The target is a MalT-like TPR region domain-containing protein from Hungatella hathewayi, possibly just one domain of it. The binder is a nanobody.

Target sequence: MSLSNRLIQQYQNSMTTNHSVFREVLKMTEECLTLAEHEFEKKGAVYMSLGNLYVTVEDWKKALEYFKLAKKQFTISNSRYLESAEMAIGIYENY

Starting nanobody: DVQLVESGGGLVQPGGSLRLSCAASESILGFLFEAWYRQGPGEQRELVAVIVPKRPPKYADSVKGRFTISRDNAKNMVYLLMSNLRPEDTAVYYCNRNDFPPWGQGTQVTVSS

Backbone model:
């Protein structure tokens, strides 16, 4: 959970594109999706992490797709994090 | 989690300047975004300025050319330099860095003669 988010933040802080590190973090984050399959709020948080990861490689389309998936999960769970997903969508939808 | 502390607001005359500051409780440098929003009396919160990774800052049309967002990564600070302030800039200003929770207390800016 927080480990994958922390790894994403460390990668971003380097400000250096490293495709092997990106692929490794992506694989770890996708495995978190499997673990969170039945918990809507946790699944939404993993989608936020995936969206954030794709921002680091300027894949704005994939980032936006994952933020929208996060919004869907947070809507279903009536999550306090719904607004954060909406803000990310609003920021990134025209890139 | 992150606690956001906005500061630097106050009462200023039209044409004046203010610098708003945003501090975070931890050293988290985002890929996400760094943004300033504002909310005037009876209005919805609106985006004023934003930095996203690898792109130049963007501004609302109403503040373009007057406001400058900047970031000091070493101090983990985000700033909003406001110049040539107008009465319609009166609002509570909020910093957001796409963390949880999304909002702090804000800092009041009042532009009045």
């Amino acid at each position: 959970m927080s480990l994958s988010n922390r790894l994403i933040q460390q990668y971003q802080n380097s400000m250096t594109t490293n495709h092997s590190v990106f692929r490794e973090v992506l694989k770890m984050t996708e495995e978190c999706l499997t673990l969170a399959e039945h918990e809507f709020e946790k699944k939404g948080a993993v989608y936020m992490s995936l969206g954030n990861l794709y921002v680091t490689v300027e894949d704005w389309k994939k980032a936006l797709e994952y933020f929208k998936l996060a919004k869907k999960q947070f809507t279903i769970s009536n999550s306090r994090y719904l607004e954060s997903a909406e803000m990310a969508i609003g920021i990134y939808e025209n890139y | 989690d992150v606690q956001l502390v906005e500061s630097g607001g106050g009462l200023v005359q039209p044409g004046g300047s203010l610098r708003l500051s945003c501090a975070a409780s931890e050293s988290i440098l985002g890929f996400l975004f760094e943004a300033w929003y504002r909310q005037g009396p009876g209005e919805q919160r609106e985006l004023v300025a934003v930095i996203v990774p690898k792109r130049p800052p963007k501004y609302a049309d109403s503040v373009k050319g007057r406001f400058t967002i900047s970031r000091d990564n070493a101090k983990n600070m985000v700033y909003l330099l406001m110049s040539n302030l107008r009465p319609e800039d009166t609002a509570v200003y909020y910093c957001n860095r796409n963390d949880f929770p999304p909002w702090g207390q804000g800092t009041q800016v009042t532009v009045s003669s």

The site is mostly helical, with nonpolar target residues such as Met87, Ile91 and Tyr92 alongside polar ones such as Gln12, Asn52 and Glu58. Residues belong to the nanobody unless marked as the target's, and numbering is sequential along each chain, not by an antibody scheme. All structures and effects on binding are computed, and none has been tested experimentally.

## Design 1

What does p.Phe33Gly do in CDR1?

Prediction: It is strongly deleterious relative to the start. Phe33 rests against target Ala88 and Ile91, and with glycine the model finds no reliable binding position. Removing the ring probably leaves a nonpolar gap.

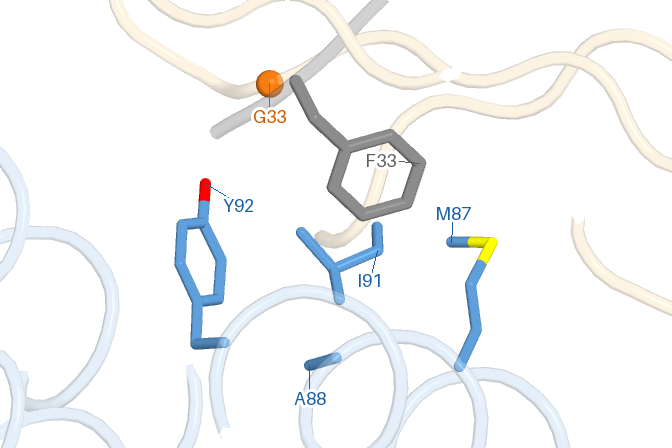
p.Phe33Gly near target Ala88 and Ile91, with the old side chain gray, the new residue orange and target residues blue. These views use one predicted model apiece and draw its polar contacts as dashes; the discussion ignores those that don't recur across predictions.

## Design 2

How do p.Ile28Ser in CDR1 and p.Asn98Phe in CDR3 fare together?

Prediction: Predicted affinity is lower, and the start remains the running best. Ile28 grazes target Gln9, while Asn98 lies loosely among target Met48, Asn52, Ser84 and Ala88. The variant cannot be placed reliably. Phenylalanine may crowd that space, but either mutation could be responsible.

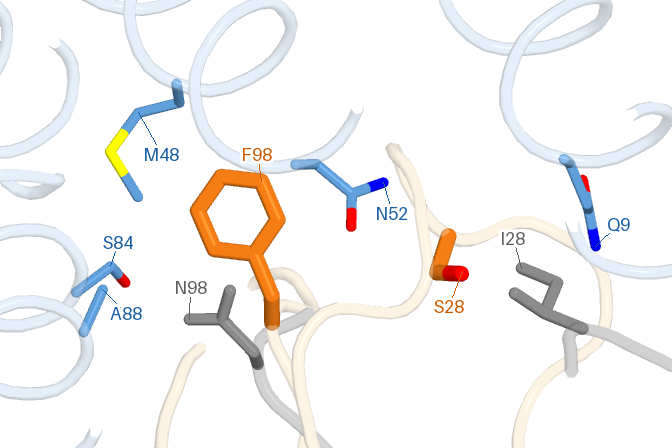
p.Ile28Ser and p.Asn98Phe with target Gln9, Met48, Asn52 and Ser84.

## Design 3

What follows from p.Gly30Asn in CDR1?

Prediction: It is beneficial and becomes the running best. Gly30 skims target Gln12, and asparagine skims target Asn13. Nearby, Leu29 and Phe31 gain contact with target Gln9, and Phe31 with target Asn5. Leu47 leaves target Ile91, and hydrogen bonds to target Tyr92 and Thr17 disappear. The benefit may come from reshaping the loop.

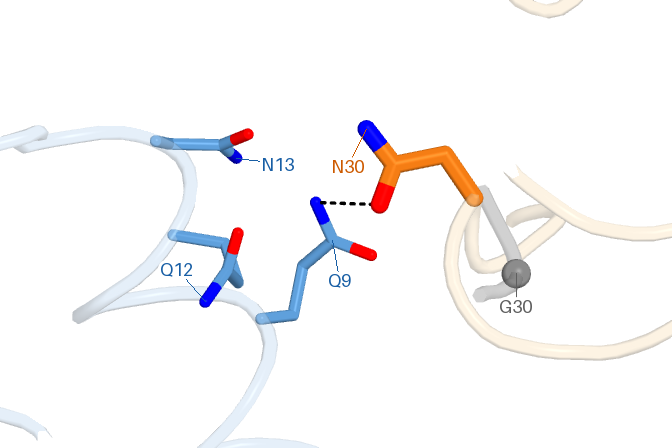
p.Gly30Asn beside target Gln9, Gln12 and Asn13.

## Design 4

How does CDR1 respond to p.Phe33Val?

Prediction: The design is far less likely to bind, by the model. Phe33 now spans target Met87, Ala88, Ile91 and Tyr92, and valine yields no dependable complex. Though nonpolar, it is probably too short to cover this patch.

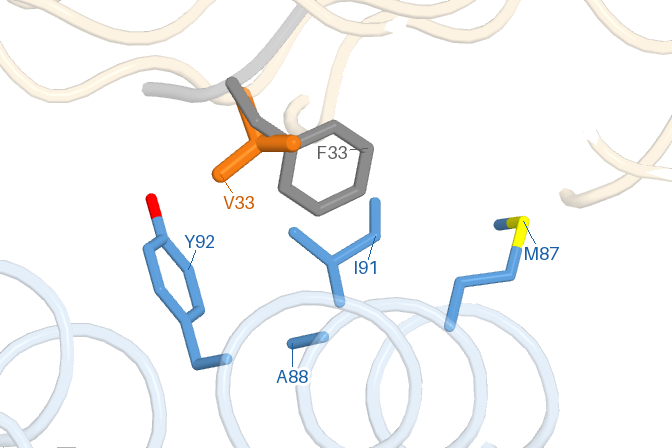
p.Phe33Val laid onto the earlier pose, with target Met87, Ala88, Ile91 and Tyr92.

## Design 5

What is the effect of p.Leu32Ile in CDR1?

Prediction: Predicted affinity is much lower. Leu32 only brushes target Asn52, yet its isomer leaves the binding position uncertain. That light contact does not explain the loss; branching next to the backbone may strain the loop.

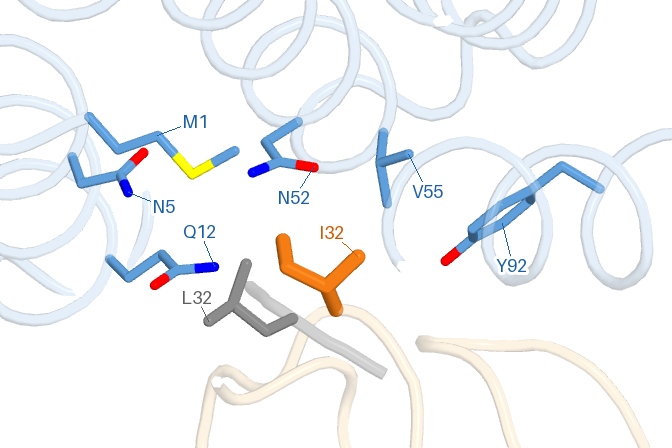
p.Leu32Ile near target Asn52, Val55 and Tyr92.

## Design 6

What happens with p.Leu29Ser in CDR1 and p.Lys54Arg in CDR2?

Prediction: The pair is deleterious. Serine gives up leucine's contacts with target Met1 and Gln9, and Phe31 leaves target Asn5, Ile8 and Gln9. Arginine keeps lysine's hydrogen bond to the target Thr56 backbone and adds a salt bridge to target Glu58. Lost CDR1 packing may matter, but the mutations' effects are not separable here.

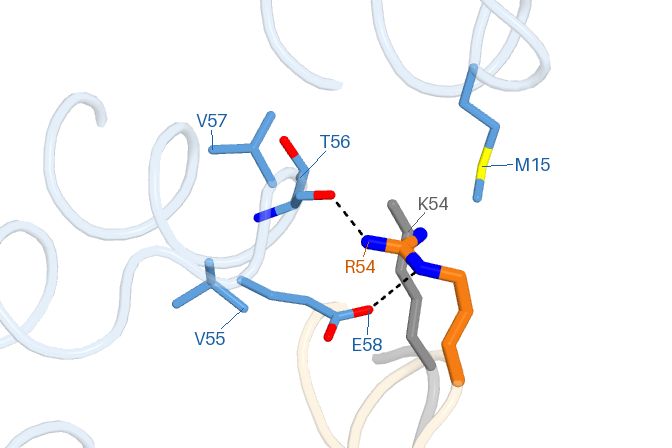
p.Lys54Arg beside target Thr56 and Glu58.

## Design 7

What comes of p.Phe100Tyr with p.Pro102Ile, both in CDR3?

Prediction: Together they are strongly deleterious. The Phe100 backbone hydrogen-bonds to target Ser84, and Pro102 grazes target Arg80 and Glu83. The variant has no trustworthy placement. The added hydroxyl or the loss of proline's rigidity could be the cause.

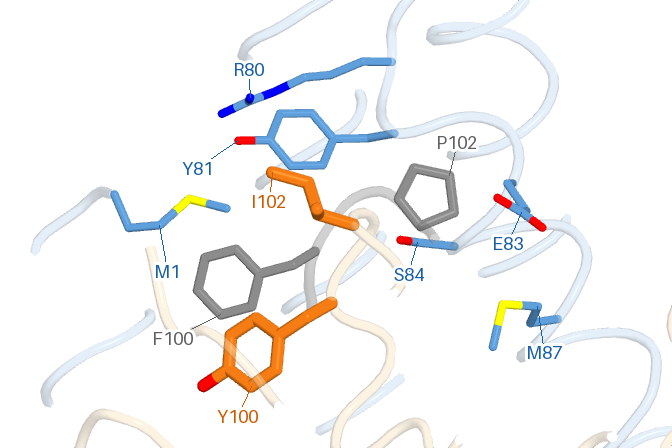
p.Phe100Tyr and p.Pro102Ile near target Arg80, Glu83 and Ser84.

## Design 8

How do p.Leu29Pro in CDR1 and p.Asn96Gln in CDR3 perform?

Prediction: Predicted affinity is higher, and both carry forward in the running best. Proline trades leucine's contacts with target Met1 and Gln9 for a light touch on target Asn13. Glutamine, like asparagine, lies against target Met87.

As the nanobody repositions, Phe31 leaves target Asn5, Ile8 and Gln9, while Leu47 regains target Ile91. Leu32 reaches target Val55 and recovers its backbone hydrogen bond to target Tyr92. This seating may explain the gain, though neither mutation can be credited alone.

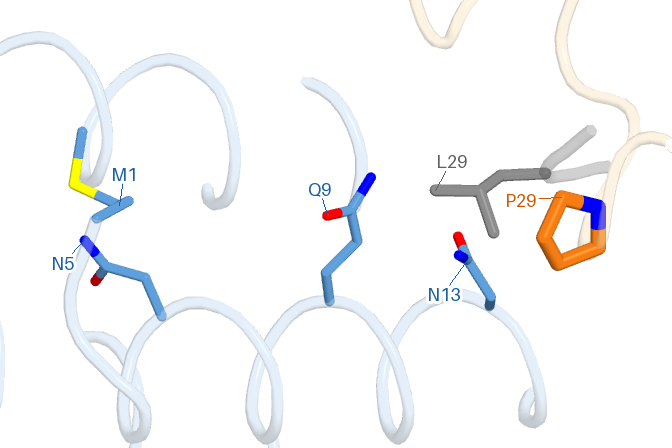
p.Leu29Pro with target Met1, Gln9 and Asn13.

## Design 9

What does p.Lys54Arg do by itself in CDR2?

Prediction: It is deleterious. Arginine turns a faint contact with target Glu58 into a salt bridge, and Val52 gains target Tyr92. However, Leu32, Phe33 and Leu47 lose target Val55, Tyr92 and Ile91, respectively. The charge pair apparently fails to repay the lost packing.

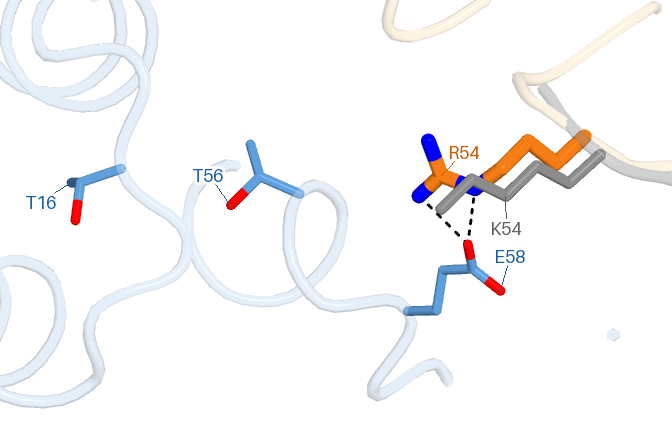
p.Lys54Arg near target Thr56 and Glu58.

## Design 10

How does p.Leu32Ile fare in the current CDR1?

Prediction: The design is far less likely to bind, by the model. Isoleucine retains leucine's contacts with target Asn52, Val55 and Tyr92 and adds target Gln12. Elsewhere, Phe33 loses target Tyr92 and Leu47 loses target Ile91, while Val52 and Phe100 gain contacts. These exchanges hardly explain so large a drop, so branching remains a suspect.

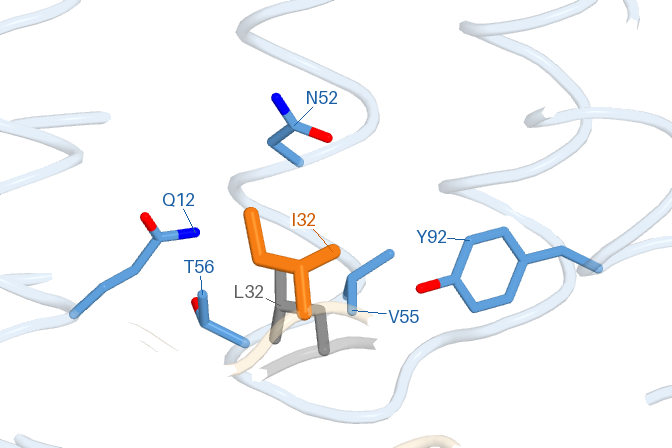
p.Leu32Ile among target Gln12, Asn52, Val55 and Tyr92.

## Design 11

And p.Leu32Ser at the same position?

Prediction: It is roughly neutral and is not kept. Serine only skims target Asn52 and Tyr92, losing leucine's packing and backbone hydrogen bond. The nanobody shifts, weakening Leu47 and Phe100 contacts, but Pro29 meets target Gln9 and the Phe31 backbone bonds to target Gln12. Position 32 seems more sensitive to shape than to hydrophobic bulk.

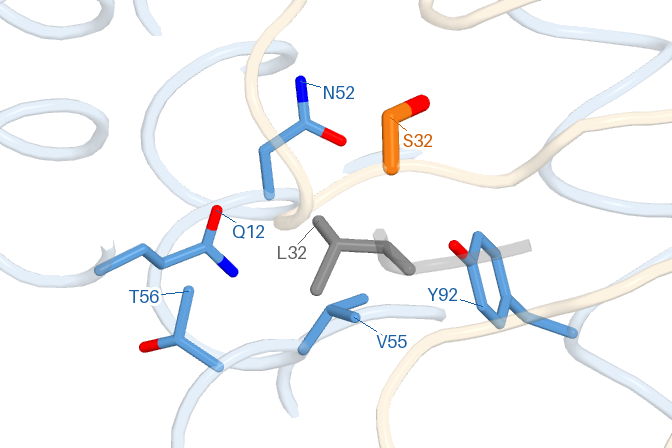
p.Leu32Ser near target Asn52, Val55 and Tyr92.

## Design 12

What does p.Phe100Met do in CDR3?

Prediction: Predicted affinity is lower. Both side chains lie against target Ser84 and Met87, so the contacts offer no explanation. A rigid ring may fit or support the loop better than a flexible chain.

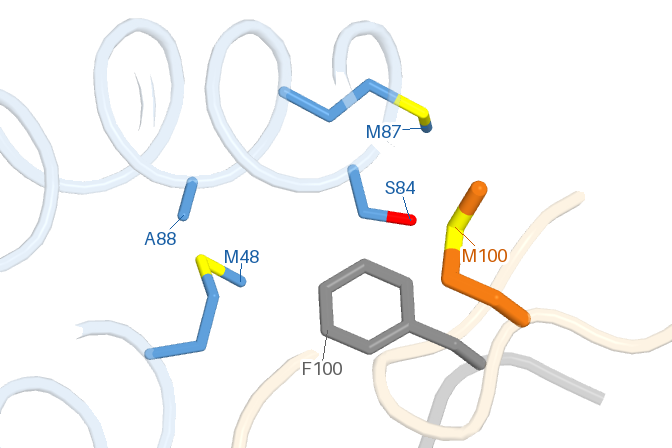
p.Phe100Met beside target Ser84 and Met87.

## Design 13

What results from p.Val50Gln and p.Lys54Asn in CDR2?

Prediction: The combination is strongly deleterious. Val50 sits against target Ile91, and Lys54 brushes target Glu58. The model cannot settle on a position for the variant. A polar amide may suit that isoleucine poorly, though the lost charge could also contribute.

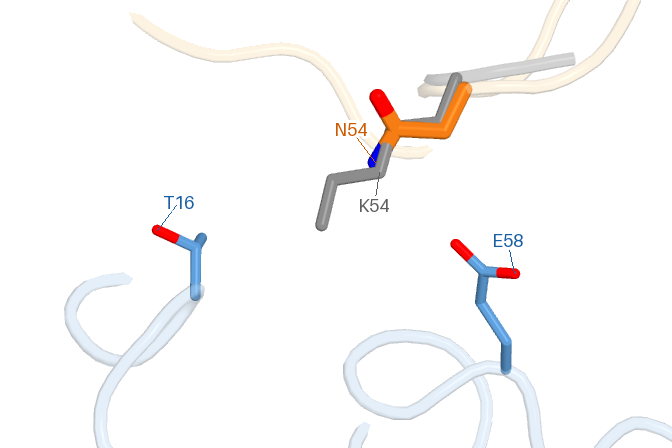
p.Lys54Asn laid onto the earlier pose, with target Thr16 and Glu58.

## Design 14

How do p.Phe33Thr in CDR1 and p.Lys58Arg in CDR2 behave?

Prediction: This design is less likely to bind, by the model. Threonine replaces ring packing against target Ile91 and Tyr92 with a hydrogen bond to the latter. Arginine keeps lysine's contact with target Tyr95 and adds a hydrogen bond. The nanobody moves, and Leu32 and Leu47 lose contacts. Ring loss is a plausible cause, given the other position 33 variants, but is not isolated here.

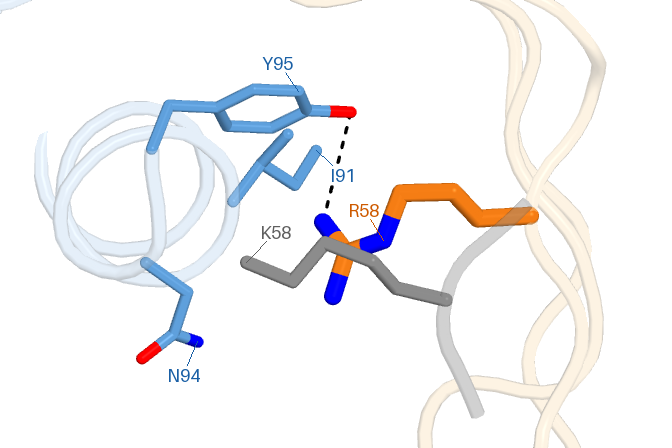
p.Lys58Arg near target Asn94 and Tyr95.

## Design 15

What about p.Val52Ile in CDR2 with p.Phe100Asn in CDR3?

Prediction: They are deleterious together. As the nanobody resettles, isoleucine extends valine's contact with target Tyr95 to target Trp60 and Tyr92. Asparagine hydrogen-bonds to target Ser84 but loses phenylalanine's contact with target Met87. Losing the ring may outweigh the gains, although either mutation could be responsible.

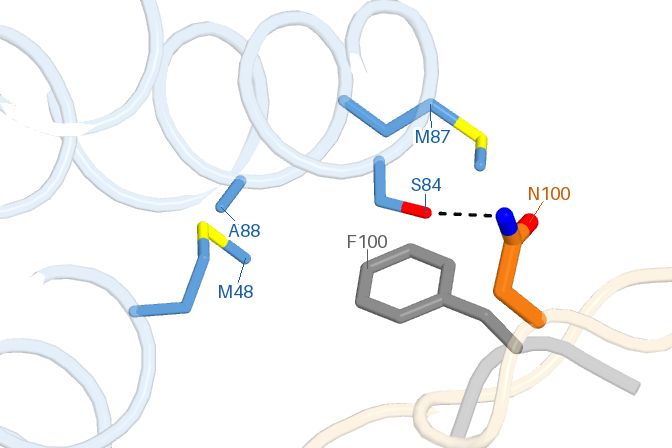
p.Phe100Asn beside target Ser84 and Met87.

## Design 16

What is the effect of p.Asp99Gly in CDR3?

Prediction: It is beneficial and becomes the running best. Aspartate has no lasting target contact, while glycine lightly meets target Ser84 and Met87. In a shifted arrangement, Asp1 forms a salt bridge with target Arg80, and the Pro29 and Phe31 backbones bond to target Gln9 and Gln12. Leu32, Phe33 and Leu47 shed some packing. Removing an unpaired charge or freeing the backbone may allow a better fit.

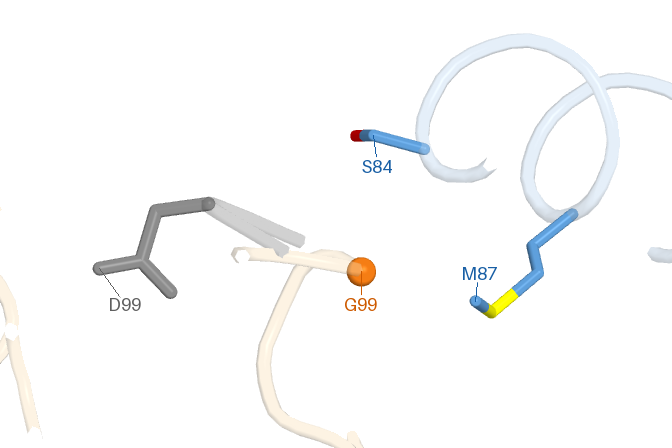
p.Asp99Gly with target Ser84 and Met87, the old binder laid onto the new pose.

## Design 17

What do p.Phe31Tyr in CDR1 and p.Gly99Trp in CDR3 produce?

Prediction: Predicted affinity is much lower. Tyrosine loses the backbone bond to target Gln12, and tryptophan lies against target Asn5 and Ile8, away from glycine's partners. The displaced nanobody also loses its links from Asp1 to target Arg80, Pro29 to target Gln9 and Leu32 to target Phe67. Tryptophan's bulk may force the move, but tyrosine could share responsibility.

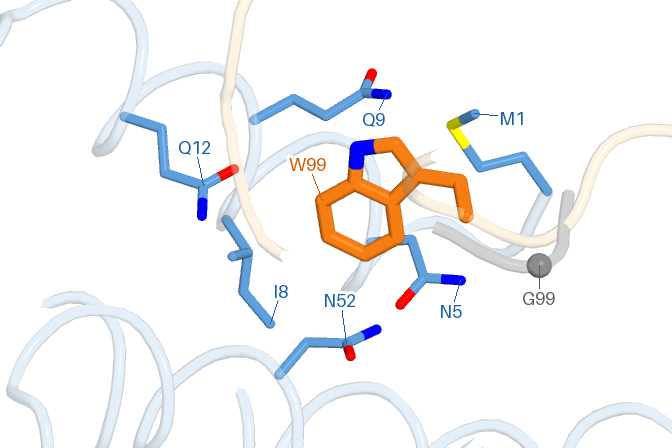
p.Gly99Trp near target Asn5 and Ile8, the old binder laid onto the new pose.

## Design 18

How does CDR1 take p.Pro29Thr?

Prediction: It is about neutral, so proline stays. Both residues hydrogen-bond to target Gln9 through the backbone, which probably explains the tolerance.

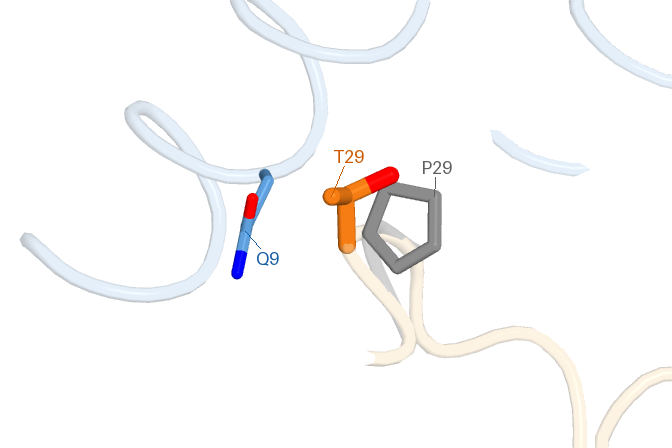
p.Pro29Thr beside target Gln9.

## What the predictions favor

Design 16 is the overall best, carrying p.Leu29Pro, p.Gly30Asn, p.Asn96Gln and p.Asp99Gly. Its predicted affinity is much higher than the start's, with moderate confidence in the modeled interface.

Final sequence: DVQLVESGGGLVQPGGSLRLSCAASESIPNFLFEAWYRQGPGEQRELVAVIVPKRPPKYADSVKGRFTISRDNAKNMVYLLMSNLRPEDTAVYYCQRNGFPPWGQGTQVTVSS

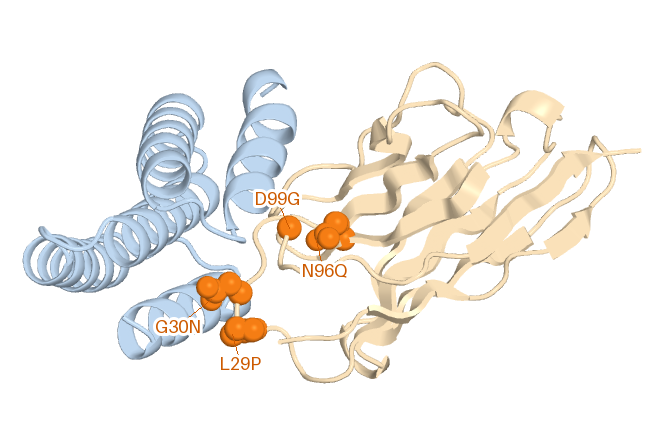
The final complex, with the target pale blue, the nanobody pale orange and side chains that differ from the start as orange spheres.

The predictions favor nonpolar cover for target Met87, Ala88, Ile91 and Tyr92, centered on aromatic Phe33 and supported by Leu32, Tyr37, Val50, Val52 and Trp103. Polar links surround it: CDR1 backbone bonds to target Gln9 and Gln12, Lys54 to the target Thr56 backbone, Trp103 to target Glu83, and salt bridges from Asp1 and Arg55 to target Arg80 and Glu58.

The model prefers asparagine to glycine at 30, glycine to aspartate at 99 and phenylalanine to methionine at 100, while 29 accepts proline or threonine. It disfavors small residues at 33, isoleucine at 32 and arginine at 54. Polar residues at 50 and bulk at 98 or 99 are suspect, though seen only in paired mutations. An added hydrogen bond or salt bridge does not guarantee higher predicted affinity, particularly when nonpolar packing is lost.